How does an antibody grip a helical surface where greasy side chains lie among charged ones? Covering a nonpolar patch releases water, but covering a charge is costly unless the binder supplies a partner for it. The target here, a bacterial ferritin-like domain-containing protein, poses this problem. All the structures and binding effects that follow are computed, and none has been measured.

Target sequence: DMKESLETASVKEAEGNETAEQMVQSVYDDFTVIAEELKNGMDLADEVGDETTGDMLLAIHQNIEKHNWMLKAYLG

Starting antibody Fv: VH: EVQLVQSGGGLVKPGGSLRLSCAASGITSRYYGMSWVRQAPGKGLEWVSVIWGIGTTYYADSVKGRFTISRDNSKNTLYLQMNSLRAEDTAVYYCARLLGPGPFPSAFLYWGQGTLVTVSS VL: DIQMTQSPSSLSASVGDRVTITCRASQSIIFALNWYQQKPGKAPKLLIYAADDLESGVPSRFSGSGSETEFTLTISSLHPDDFATYYCQQFYSPSSATFGQGTKVEIK

Folding the sequences together gives this model.
């Protein structure tokens, strides 16, 4: 059941694969939006010279993009 | 308008050095991956080097130890310092800005116009 | 190193033809495969990234498919503007990128 959590989000056994794919697709879509907003934030931070904020956004963006790459691989 | 304007090429003897420049305008490049790709006359594309948003750099084996990628964020400019040049380094060198700050996903999205480097006695 | 092999190395085709170019990686690169178009004297232009994602402004007649080690670029109906050389390129690891040797598409 825990093995199926990534696929099903730990909710249903009988429809696990379809539910897991729907949940992963939803997370993938959300992360895609967040990654774009983070890039916009980094562009703005650079424009106003706020290196501390830009560096923090960059670190967050890297994590989001890495996870989103793995989600894309799952969705196939 | 997005532009990557390159300079610094030319003719150099084997063992010599050159520094290539790539100035970006119309886009920020500070937090984005930037790369150099070269193409020998009549040949295909060969990746040379990348610098990622966090500052990490990597090089193709053929140039490792001789070439150094760097950038000056205050000038929005990417550099390639090429030392100990060899005849096989003769190529058109392109700079490129990658899709994003990191490698997942990554591709060469914006390209400079290319700068010819000729290494010949 | 991950080696990329394109086939064919060249092809002749007519306007309106369906063109297929393949690219094989020496090991799995999952979806980390990009396609570029290059015309003589010009810088390459990104067409497709992450195997099947069409770059903004690229005509819908271009499509990509494949995963792991086998990838395909398809031009559904060749236009005069499509006569060019096409390269695949892997960027699986942040430390290394590799191009295929190119496929020249010529007018028949």

Numbering runs sequentially along each chain. Binder residues are marked heavy or light, and unmarked residues belong to the target.

At the start, heavy CDR-H1 and CDR-H2 lie around the target's M42 and L58, near the acids D46, E51 and D55. CDR-H3 stretches from there to W69, where the light chain takes over and reaches K72. Each mutant is made from the best design so far, the incumbent, and compared with it.

## Heavy I54L

What does heavy I54L do by moving a side-chain branch in CDR-H2? It is expected to enhance affinity, and this mutant becomes the incumbent. Isoleucine rests on L58 alone, whereas leucine also reaches D55 and A59, suggesting a closer fit to the helix. Elsewhere, heavy R30 trades its salt bridge with D46 for one with D55, and the heavy P101 backbone gains a hydrogen bond to Q62.

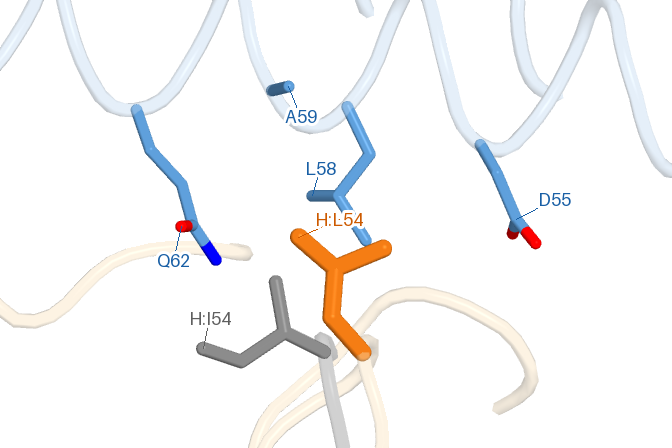
Heavy I54L, with the old side chain gray, the new one orange, and target D55, L58, A59 and Q62 blue. Dashes in these pictures mark polar contacts in a single prediction; some don't hold up in repeat predictions, and the text doesn't count them.

## Heavy L54R

How does a positive charge, heavy L54R, fare here? It is expected to reduce affinity, so leucine stays. Arginine keeps the L58 contact and hydrogen-bonds to Q62, but gives up D55 and A59, while heavy P101 loses its own bond to Q62. The new polar contact apparently fails to repay these losses.

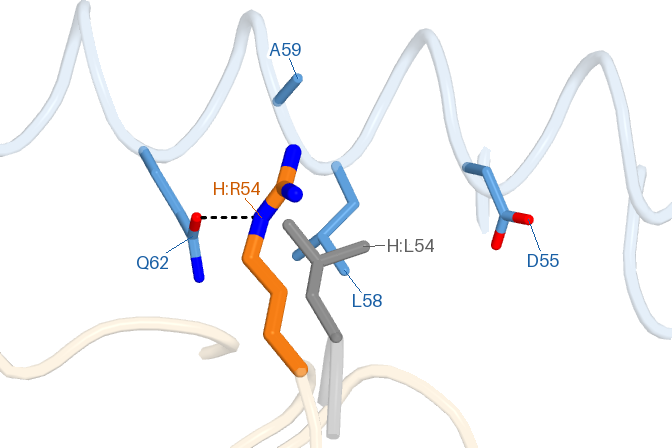
Heavy L54R beside target D55, L58, A59 and Q62.

## Heavy F104V

What follows when heavy F104V shrinks a CDR-H3 side chain? Reduced affinity is expected, and phenylalanine is kept. Its ring lies against K66 and W69, whereas valine meets E65 and K66 and misses the tryptophan. Losing the contact between aromatic rings is a likely cause.

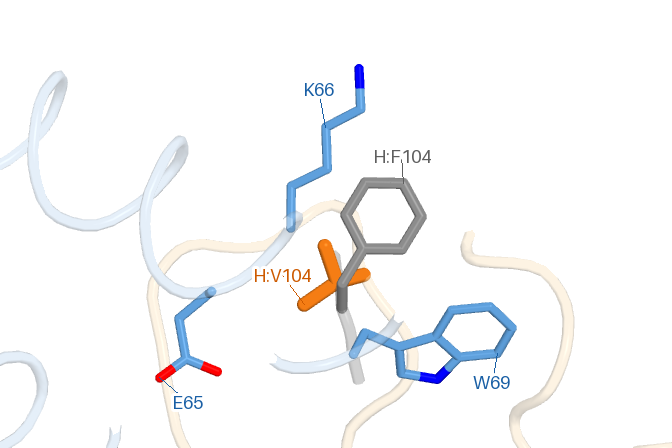
Heavy F104V with target E65, K66 and W69.

## Heavy G53K

What happens when heavy G53K gives a CDR-H2 glycine a side chain? The substitution is expected to reduce affinity greatly and is dropped. Glycine only grazes L58. The mutant cannot be placed reliably on the target, so its contacts are unknown; lysine may lack room or may distort the loop.

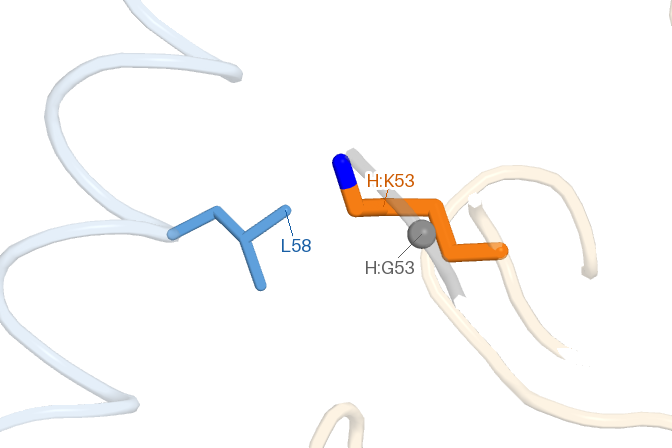
Heavy G53K near target L58.

## Light D53T

What is the effect of removing a CDR-L2 charge with light D53T? Affinity is expected to stay about the same, and the incumbent stands. Aspartate forms a salt bridge with K72, which threonine scarcely reaches. Perhaps water competes well for this ion pair, or neighbouring light D52 is partner enough.

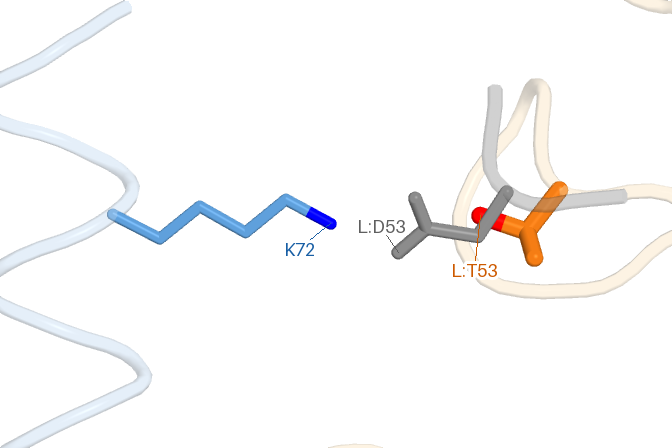
Light D53T beside target K72.

## Heavy Y31F

How does CDR-H1 respond when heavy Y31F removes a hydroxyl? This mutant is expected to enhance affinity and takes over as the incumbent. Phenylalanine keeps tyrosine's contacts with M42, G54 and L58 and adds D46. A hydroxyl is costly to bury without a partner, so the plain ring may suit this largely nonpolar patch better.

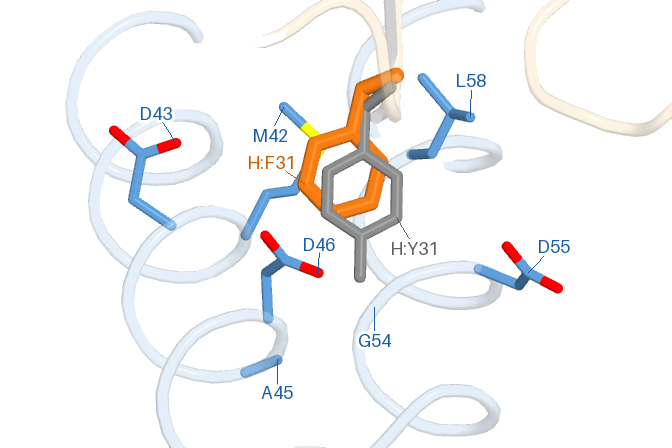
Heavy Y31F among target residues including M42, D46, G54 and L58.

## Light F31Y

And the reverse exchange in CDR-L1, light F31Y? It is expected to leave affinity essentially unchanged, so phenylalanine remains. Both rings sit against W69, K72 and A73, and tyrosine adds a hydrogen bond to the W69 backbone. That bond may merely replace one with water.

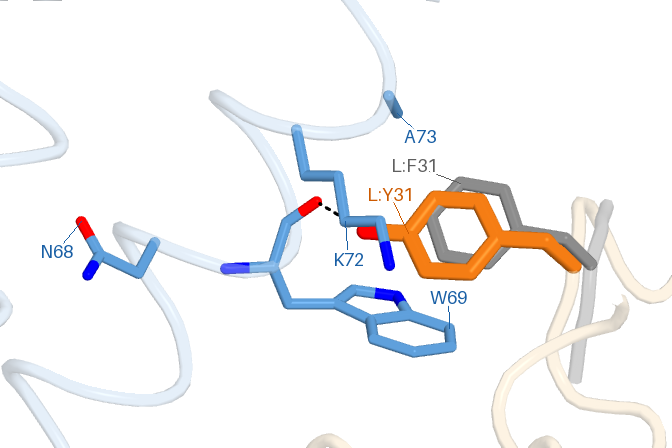
Light F31Y with target N68, W69, K72 and A73.

## Heavy P103L

What comes of heavy P103L, which replaces a CDR-H3 proline? Enhanced affinity is expected, and the substitution is carried forward. Proline has no lasting contact with the target, but leucine settles against Q62, and heavy P101 picks up M42. The longer reach, a shift in the loop, or both could be responsible.

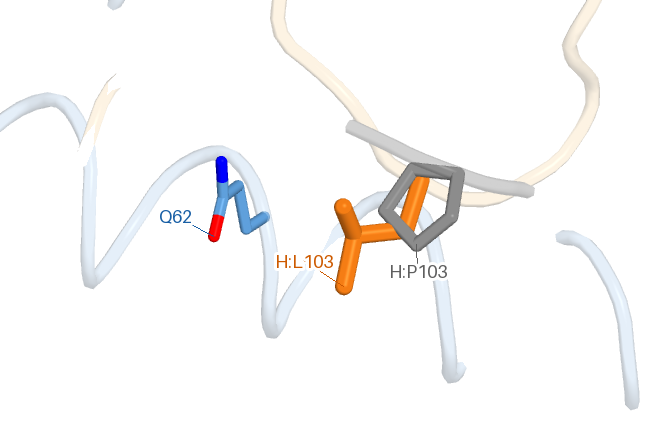
Heavy P103L next to target Q62.

## Heavy G102R

What about heavy G102R, one position along the loop? Little change in affinity is expected, and glycine stays. Glycine brushes H61, Q62 and E65. Arginine leans on E65 without forming a salt bridge, while light F31 loses its hold on W69, K72 and A73. The gain and the loss may cancel.

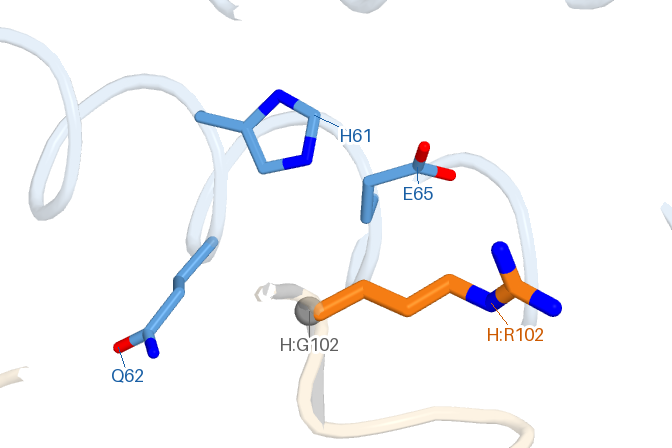
Heavy G102R with target H61, Q62 and E65.

## Light F31Y with heavy L103

How does light F31Y behave now that heavy L103 is in place? Again affinity is expected to hold level, and the incumbent is kept. Tyrosine preserves the ring's contacts and bonds to the W69 backbone as before, while light A50 slips off W69. An extra hydrogen bond need not be a net gain.

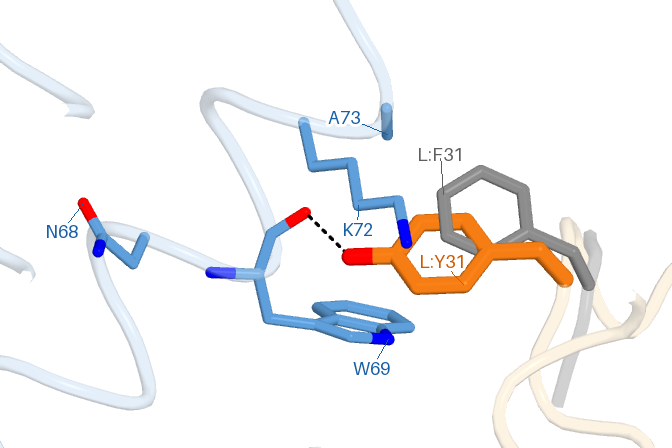
Light F31Y beside target N68, W69, K72 and A73.

## Heavy P105G

What if heavy P105G swaps a rigid CDR-H3 residue for a flexible one? Expected affinity is about the same, so proline remains. Glycine nearly loses proline's contact with W69, and light A50 leaves that residue too. However, light I30 and light Y92 move onto the tryptophan, which may compensate.

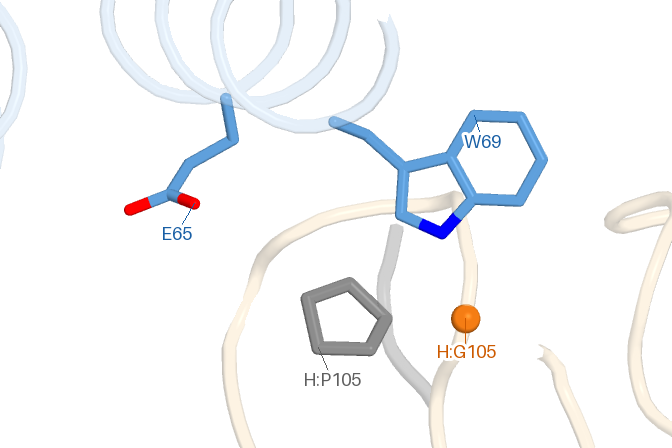
Heavy P105G near target E65 and W69.

## Heavy P101L

How does leucine do in place of another CDR-H3 proline, in heavy P101L? It is expected to reduce affinity and is set aside. Leucine retains K39, M42, H61 and the backbone bond to Q62, and even adds L58, though light A50 loses W69. These contacts do not readily explain the result; proline's restraint on the backbone may matter.

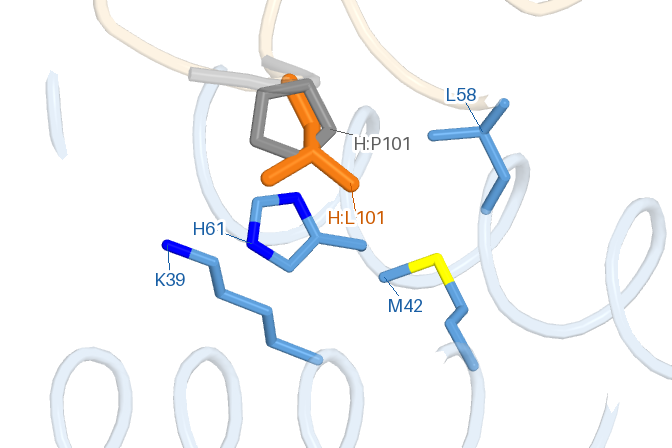
Heavy P101L among target K39, M42, L58 and H61.

## Heavy P101G

And with no side chain there, as in heavy P101G? A large reduction in affinity is expected, and proline keeps its place. The backbone bond to Q62 survives, but the contacts with K39, M42 and H61 vanish. Leucine gives up rigidity and glycine gives up packing as well, which plausibly explains the steeper cost.

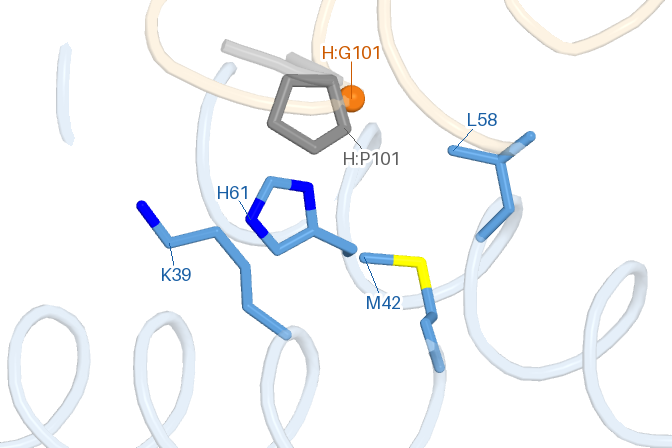
Heavy P101G with target K39, M42, L58 and H61.

## Heavy G102I

What does heavy G102I do by adding a branched hydrocarbon to CDR-H3? It is expected to reduce affinity sharply, so glycine stays. Isoleucine presses on E65, which glycine only skims, and light A50 leaves W69. Arginine also meets E65 and is tolerated, so bulk alone is a poor explanation. Branching close to the backbone may strain the loop.

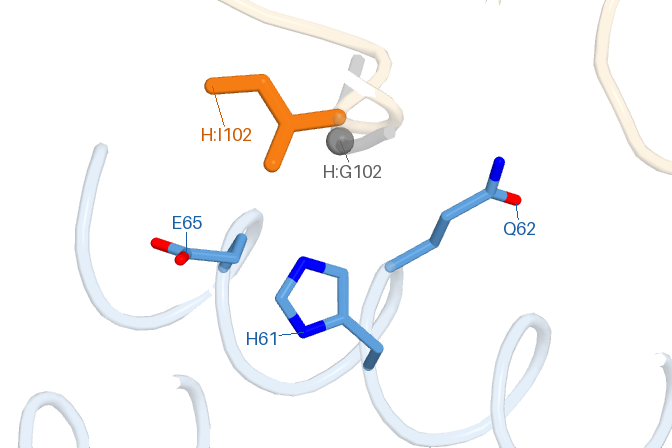
Heavy G102I beside target H61, Q62 and E65.

## Heavy L54R with heavy F31 and heavy L103

How does heavy L54R fare in the present incumbent? This time it is expected to reduce affinity greatly, and leucine is retained. Arginine surrenders D55, L58 and A59 and finds no stable partner. New contacts elsewhere, including a salt bridge from light D52 to K72, seem unable to make up for that.

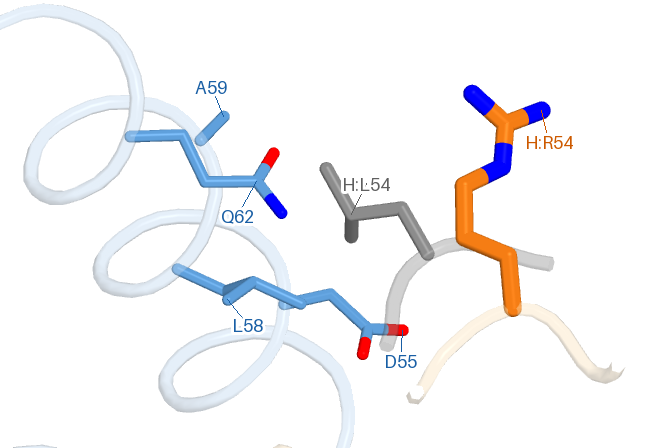
Heavy L54R with target D55, L58, A59 and Q62.

## Heavy L103Y

What happens when heavy L103Y brings another ring into CDR-H3? The mutant is expected to reduce affinity, leaving the incumbent in place. Tyrosine lies against Q62 as leucine does, but heavy P105 loses W69. The larger side chain may displace the loop without earning a new partner.

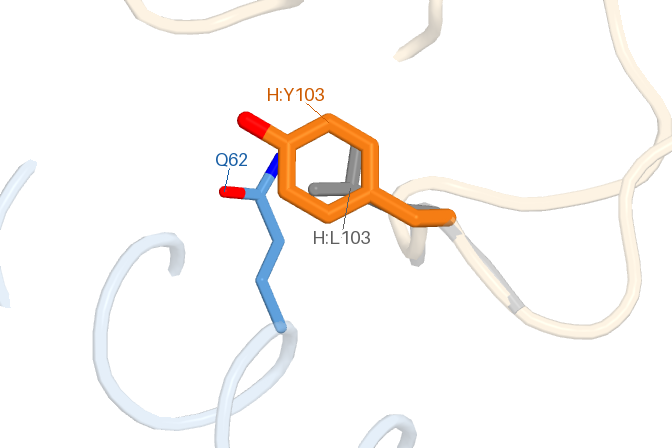
Heavy L103Y next to target Q62.

## Light A32V

What does the added bulk of light A32V do in CDR-L1? It is expected to reduce affinity, and alanine stays. Both residues touch W69; with valine, light I30 and light Y92 join them while light A50 withdraws. The contacts give no clear cause, though valine may alter how the tryptophan is seated.

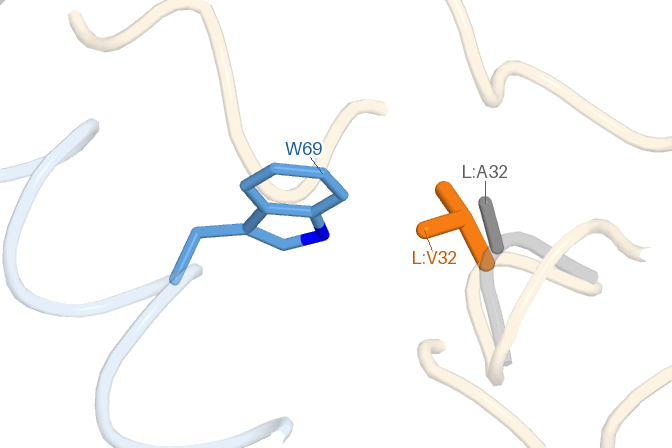
Light A32V beside target W69.

## The resulting design

The best design is heavy I54L + heavy Y31F + heavy P103L, a combination expected to enhance affinity greatly over the start, and its interface is predicted with confidence.

Final sequence: VH: EVQLVQSGGGLVKPGGSLRLSCAASGITSRFYGMSWVRQAPGKGLEWVSVIWGLGTTYYADSVKGRFTISRDNSKNTLYLQMNSLRAEDTAVYYCARLLGPGLFPSAFLYWGQGTLVTVSS VL: DIQMTQSPSSLSASVGDRVTITCRASQSIIFALNWYQQKPGKAPKLLIYAADDLESGVPSRFSGSGSETEFTLTISSLHPDDFATYYCQQFYSPSSATFGQGTKVEIK

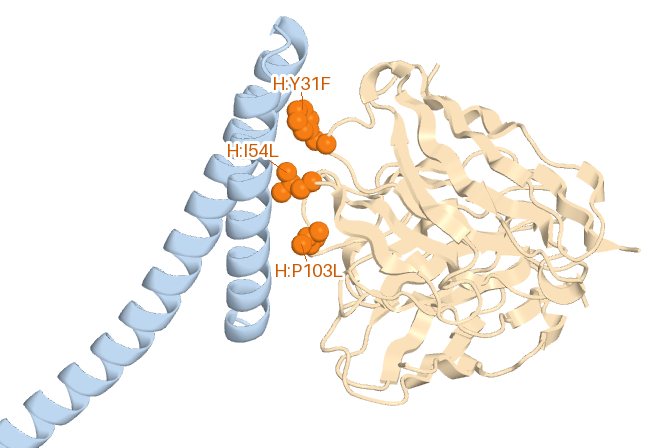
The whole final complex, with the target pale blue, the binder pale orange and the side chains that differ from the start as orange spheres.

So what does this target want? The predictions favor well-fitted nonpolar side chains, despite its many charges. Around M42 and L58, they favor phenylalanine at heavy 31 and leucine at heavy 54. In CDR-H3, they favor proline at heavy 101 against K39, M42 and H61, and leucine at heavy 103 against Q62. W69 is best served by an aromatic ring at heavy 104 and a small alanine at light 32, with either phenylalanine or tyrosine at light 31.

Salt bridges from heavy R30 to D55 and from light D53 to K72 flank this core, although the latter appears dispensable, as does the proline at heavy 105. The predictions argue against arginine at heavy 54, lysine at heavy 53, leucine or glycine at heavy 101, isoleucine at heavy 102, tyrosine at heavy 103, and valine at heavy 104 or light 32.